A phenylalanine on an accessible strand edge marks this site on the target, a DUF427 domain-containing protein, and loops rich in aromatic residues lie alongside. The binder is an 85-residue minibinder. All structures and binding outcomes here are computed predictions, not measurements.

Target sequence: MQSPQPIPPKPGQESVWDYPRPPRLEPTQKHIQVICNGVTVADTHRAYRVLETSHPPVYYIPLEDINQTYLLPSPRTTFCEWKGQGRYYTLAIGNVQLPNVAWYYSDPTPAFAAIKNYVAFYAAPMEGCYVDGEKVTPQPGSFYGGWITQDIVGPFKGEPGSWGW

Starting binder: GFKGDTPEEYYEAYKELAKSGTMSEETSIAFYRLIVLFKMLIQAEKDPEAIFQNPYSNIMNVEQVKERIKEVEAELEEALEKDKQ

In silico complex, binder last:
């Protein structure tokens, strides 16, 4: 395990090392879009973002702002000590199927009640994920779903040597 | 101090203490962490493909979940003691 070397944020930037643990949930009016196989999967100004030490933000999108005909239930589950049991969707659009690329909490812990059934997406499998029109860089590591934009500075959990962060 | 063996036991203890109005946020968080950790143990029996996370989002095996429970039980005991002050 390497010791993290936080990058000092410039004005307008956030350091993920200033984010709290336990994680904080906050609403955002940022324009969030998910594009896959030539179509808009999600488009919202009513997301929440989860902020946790070492992680870029994860955006949770209300189901009403997602084209739900693209979402297929998946048997995959995870457990987050903070949020509870996570459940997954496979994204199916035309002849494209992307298994387990979106997740949600159907029965979150009380601190995360506001994102019940909201959906988060891994950015890497998508044609593009956008925050206020900026294309997201996916968080490194296969398990993590944080979205990196230029206003977010690391280093980020998921980089080589980062386990235990 | 309180020590349970199931998610339901921790949830019932949480509910009774919450009625008193003396429970700190730290204590509330520890109770729910234990509820989730014990759910992880139950789930491991049902679904060997289930993935467990610790607070740092690392994937845990069943033995690591058991060790995490012991750590959070100690945190709960400490938090409950602080609430008495």

Initially, binder helix 2 lies across target Phe79, Glu81, Trp82 and Pro110. The binder's strand pairs with target Phe79, and the following loop reaches target Tyr144 and Lys157. Each candidate changes the best binder so far, called the reference.

## Candidate 1

The predicted effect of p.Leu37Arg with p.Asp47Thr on binding is negative. Binder Leu37, in helix 2, rests against target Glu81, while loop residue Asp47 has no lasting partner. Arginine might seem to suit the glutamate, but the candidate cannot be placed reliably, so the cause is unclear.

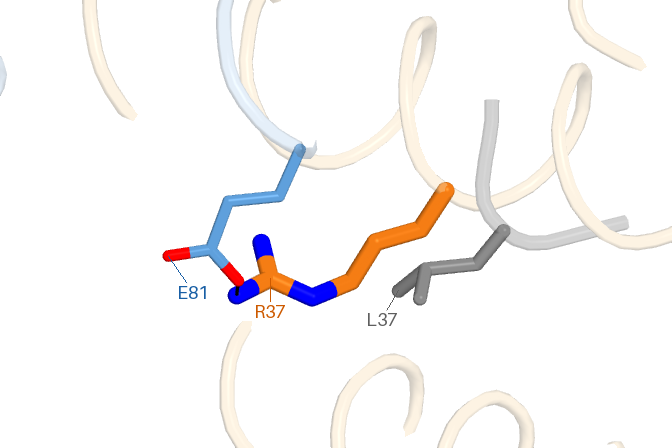
The p.Leu37Arg change beside target Glu81, with the old side chain gray, the new one orange and the target blue. The close-ups each come from a single predicted structure, whose polar contacts are dashed; some don't hold up in repeat predictions, and the text doesn't count them.

## Candidate 2

For binding to the target, p.Arg33Val with p.Gln43Val is predicted to be detrimental. In binder helix 2, Arg33 forms a salt bridge with target Glu81 and leans on Trp82, while Gln43 meets target Phe79. No dependable pose emerges, but valine lacks arginine's reach and charge, a plausible cost.

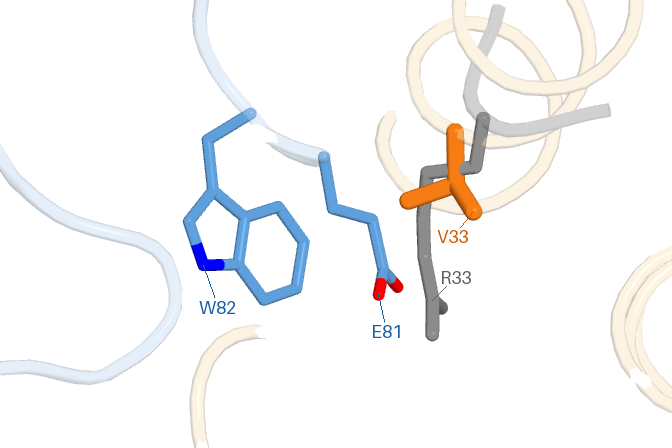
The p.Arg33Val change beside target Glu81 and Trp82.

## Candidate 3

In silico, the affinity of the p.Gln43Ala, p.Gln53Glu candidate improves greatly over the reference. Binder Ala43 still touches target Phe79, perhaps fitting the ring better than a polar amide. On the binder strand, Glu53 keeps glutamine's contacts with target Phe79 and Phe143, adding a backbone hydrogen bond to Glu81 and packing against Cys80. Either change could be responsible, and both are carried forward.

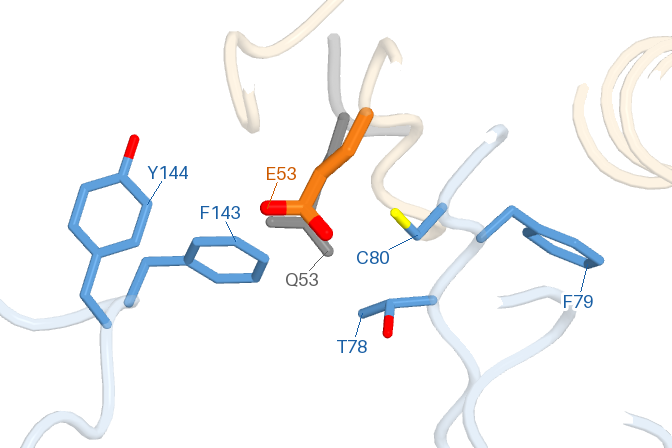
The p.Gln53Glu change near target Phe79, Cys80 and Phe143.

## Candidate 4

For the p.Tyr11Glu, p.Phe31Tyr candidate, predicted affinity rises relative to the reference. Neither position, in helices 1 and 2 respectively, steadily touches the target before or after, so the benefit is presumably indirect. Elsewhere, binder Lys39 gains a salt bridge to target Asp107, and binder Asn58 a hydrogen bond to the backbone of target Trp163. Both changes are kept.

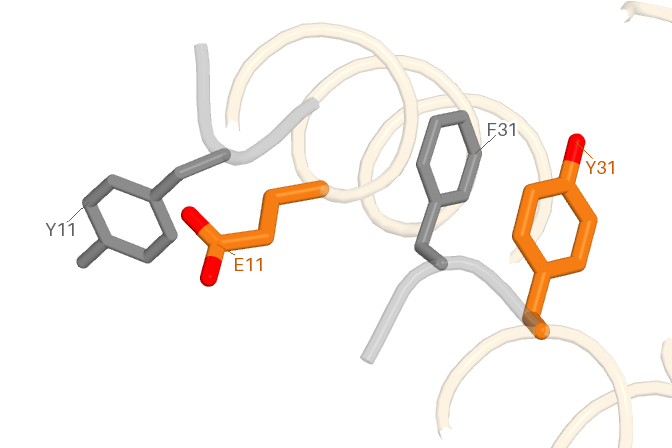
The p.Tyr11Glu and p.Phe31Tyr changes, with no target residue close enough to draw.

## Candidate 5

The modelled effect of p.Phe52Ile with p.Asn58Tyr on binding is strongly negative. Binder strand position 52 still meets target Phe79. In the loop, Tyr58 lies against target Phe143, giving up asparagine's hydrogen bonds to Lys157 and Trp163, and the binder shifts. The ring probably cannot replace a compact polar anchor.

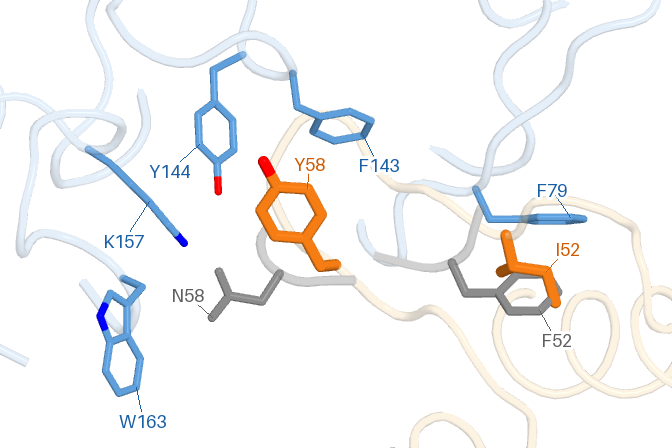
The p.Asn58Tyr and p.Phe52Ile changes among target Phe79, Phe143, Lys157 and Trp163.

## Candidate 6

For predicted binding, p.Ser28Ile with p.Ile51Gln is detrimental. In helix 2, Ile28 finds a new partner in target Pro110. On the strand, however, Gln51 loses isoleucine's packing against target Thr78 and Phe143 and its backbone bonds to Thr77 and Phe79. A branched hydrophobic residue may hold the strands together better.

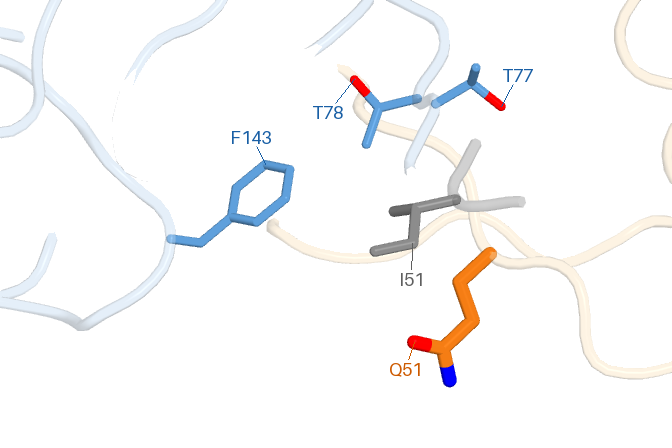
The p.Ile51Gln change near target Thr77, Thr78 and Phe143.

## Candidate 7

In silico, affinity with p.Glu53Tyr and p.Tyr56Asp declines sharply relative to the reference. Binder Tyr53 preserves the strand pairing, and loop residue Asp56 adds a salt bridge to target Arg21, where tyrosine only packed. Binder Asn58 loses its bond to target Trp163, but the contacts hardly explain so large a drop.

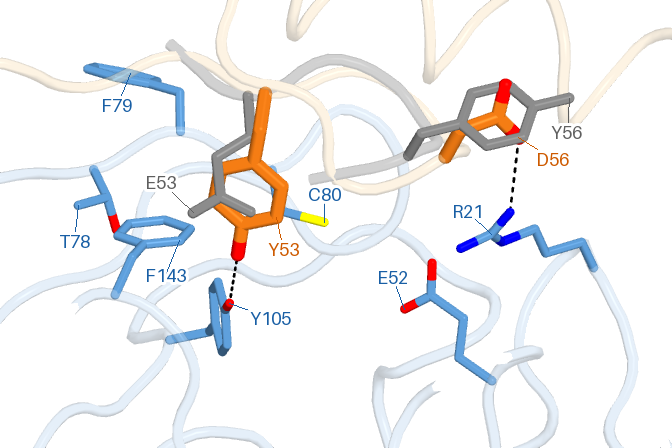
The p.Glu53Tyr and p.Tyr56Asp changes with target Arg21, Phe79 and Phe143.

## Candidate 8

For the p.Tyr32Ile, p.Tyr56Ser candidate, computed affinity falls below the reference. In helix 2, Ile32 retains contact with target Thr109 and Pro110. Ser56 lets go of target Arg21 and Lys157, and its loop neighbors also lose contacts, suggesting that the tyrosine ring braces this loop.

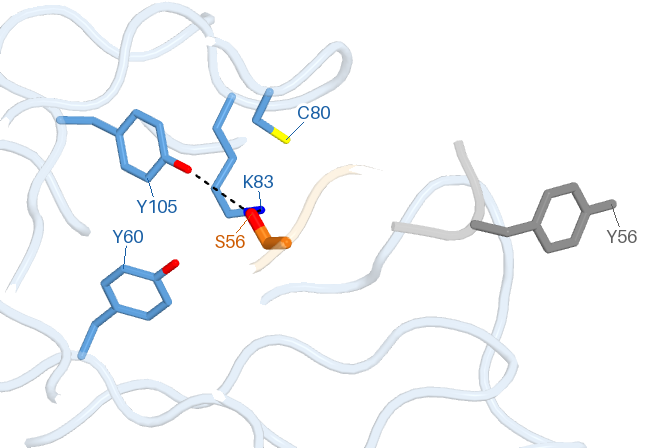
The p.Tyr56Ser change, with the old binder overlaid on the new pose, near target Tyr60, Cys80, Lys83 and Tyr105.

## Candidate 9

The effect of p.Asp47Pro with p.Glu49Asp on binding is predicted to be very negative. Both original loop residues graze target Thr77, and neither replacement holds a contact. The binder moves, and its Ile51 loses a backbone bond to target Thr77. The altered loop may misalign the strand that follows.

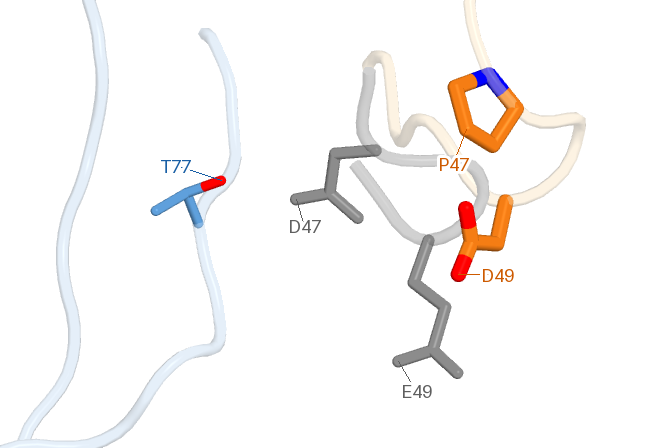
The p.Glu49Asp and p.Asp47Pro changes near target Thr77.

## Candidate 10

For modelled binding, p.Leu37Asn with p.Ser57Glu is highly detrimental. Binder Asn37 scarcely reaches leucine's partner, target Glu81. Loop residue Glu57 leaves target Tyr144 for Trp163, and binder Tyr56 detaches from target Arg21 and Lys157. A long, charged side chain may not fit serine's place.

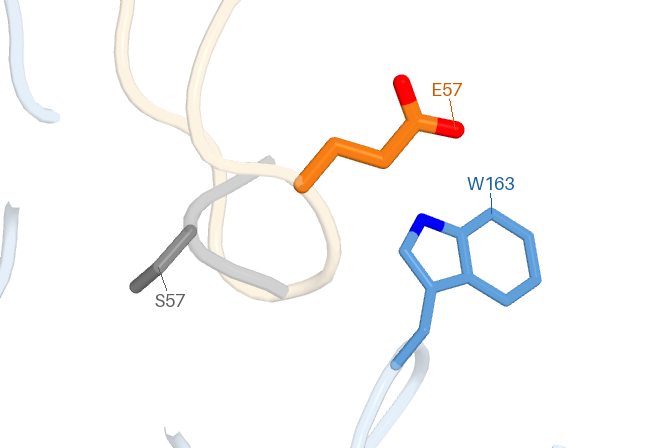
The p.Ser57Glu change near target Trp163, with the old binder overlaid on the new pose.

## Candidate 11

In silico, the p.Lys39Ser, p.Ser57Ala candidate's affinity drops far below the reference. In helix 2, the short, neutral Ser39 loses the salt bridge to target Asp107 and most contact with Phe79. Binder Ala57 keeps serine's backbone bond and packing with target Tyr144. This points toward position 39, though neither change is tested alone.

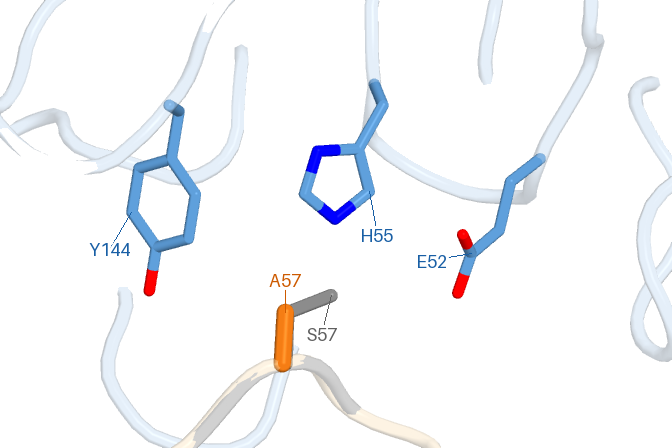
The p.Ser57Ala change near target Glu52, His55 and Tyr144.

## Candidate 12

With p.Val36Ile and p.Glu53Asp, expected affinity falls steeply relative to the reference. In helix 2, Val36 sits against target Gly84, and the larger isoleucine also meets Glu81 and Thr109. Binder Asp53 gains a salt bridge to target Arg76. Yet the binder is displaced and its Ile51 loses target Thr77 and Thr78, so the new contacts may cost strand alignment.

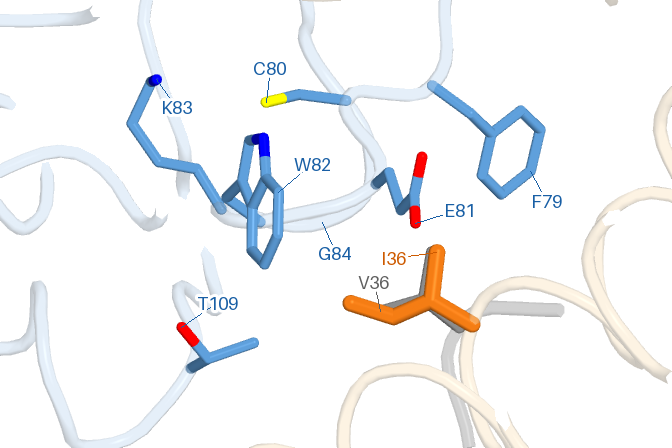
The p.Val36Ile change among target Glu81, Gly84 and Thr109.

## Candidate 13

The computed effect of p.Ser57Asn with p.Asn58Gln on binding is strongly negative. Binder Asn57 trades the backbone bond to target Tyr144 for a hydrogen bond to target His55. Binder Gln58 loses target Lys157 and Trp163 and only brushes Gly164. Both replacements are polar, so side-chain length probably matters here.

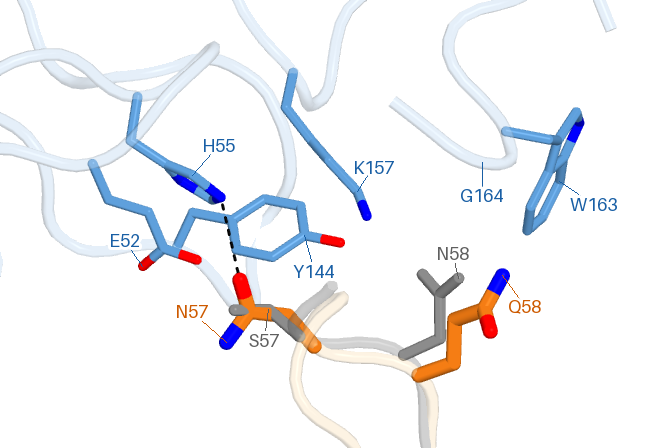
The p.Ser57Asn and p.Asn58Gln changes among target His55, Tyr144, Lys157 and Trp163.

## Candidate 14

For binding, p.Phe52Leu with p.Pro55Tyr is predicted to be very detrimental. Binder Leu52 stays on target Phe79, while loop residue Tyr55 keeps target Glu81 and Trp82, adds Pro22 and drops the backbone bond to Arg21. Binder contacts with target Asp107 and Thr77 and packing against Tyr144 are lost elsewhere, possibly to accommodate the ring.

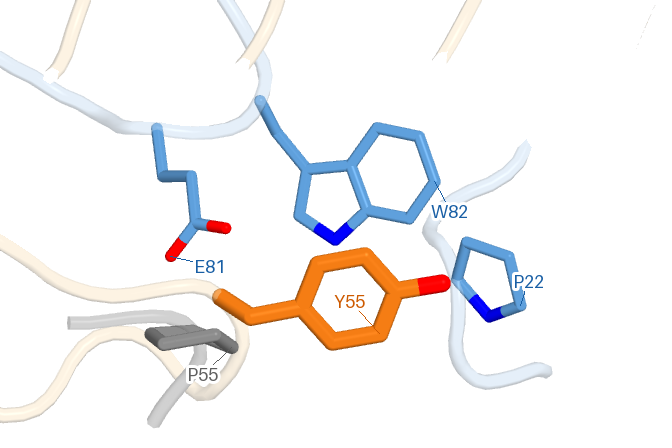
The p.Pro55Tyr change beside target Pro22, Glu81 and Trp82.

## Candidate 15

In silico, affinity with p.Asp47Glu and p.Glu53Ile is about on par with the reference. Binder Glu47 remains peripheral, skimming target Thr77 and Gln85. Binder Ile53 keeps the backbone bond to target Phe79 and packing against Phe143, and adds Thr78, suggesting that charge is dispensable here. Neither change is kept.

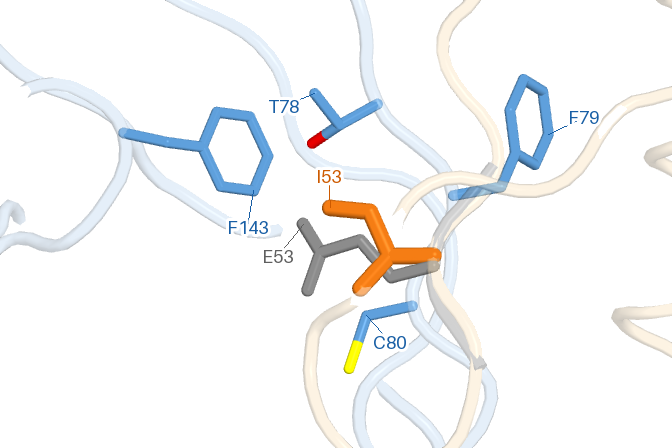
The p.Glu53Ile change near target Thr78, Phe79 and Phe143.

## Candidate 16

For the p.Ser28Gly, p.Pro55Ala candidate, predicted affinity rises above the reference. Binder position 28 still has no steady partner. Ala55 holds target Trp82 and moves a backbone bond from Arg21 to Glu81, with which binder Glu53 also pairs. Unlike proline, alanine has a backbone NH to donate, which may help. The gain comes despite losing the salt bridge to target Asp107, and both changes are kept.

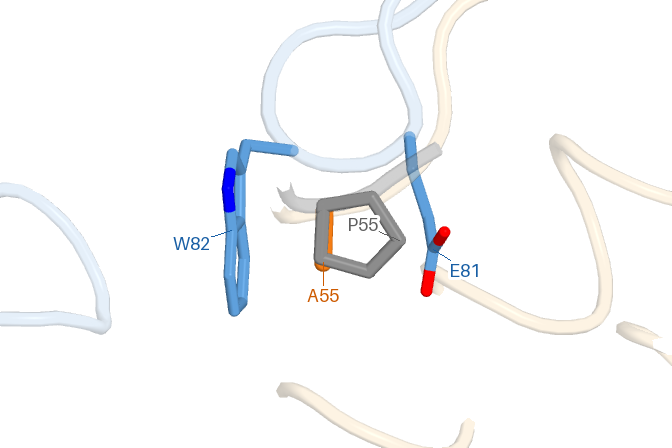
The p.Pro55Ala change beside target Glu81 and Trp82.

## What the target favors

Candidate 16 is the best overall, with a confidently modelled interface and far better predicted binding than the start. It carries p.Tyr11Glu, p.Ser28Gly, p.Phe31Tyr, p.Gln43Ala, p.Gln53Glu and p.Pro55Ala.

Final binder: GFKGDTPEEYEEAYKELAKSGTMSEETGIAYYRLIVLFKMLIAAEKDPEAIFENAYSNIMNVEQVKERIKEVEAELEEALEKDKQ

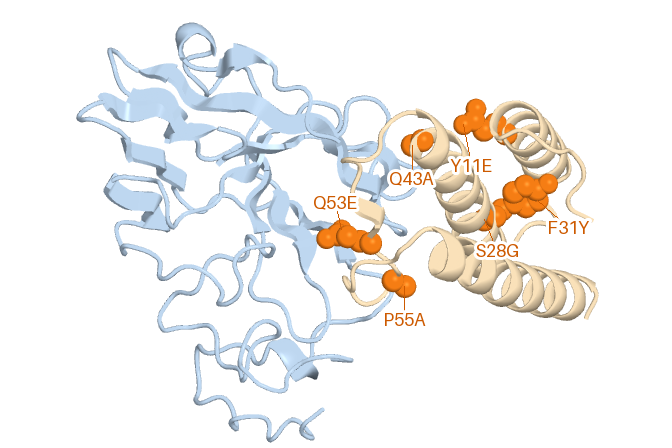
The final complex, with the target pale blue, the binder pale orange and side chains that differ from the start as orange spheres.

Because the changes come in pairs, preferences at single positions are inferences. The predictions favor a binder strand paired with target Thr77, Phe79 and Glu81, using hydrophobic Ile51, aromatic Phe52, and glutamate or isoleucine at 53. In helix 2, they favor Tyr32 on target Pro110, positive Arg33 at target Glu81, compact Val36 on target Gly84, and nonpolar Leu37, Met40 and Ala43 over the target strand. Binder Arg68 in helix 3 also balances that glutamate's charge.

In the binder loop, the predictions favor small Ala55 and Ser57, aromatic Tyr56, and the short amide of Asn58. They disfavor extra bulk at 36, 55, 57 or 58, polar replacements at 37 or 51, shortening Arg33 or Lys39, and new contacts gained at the expense of strand pairing.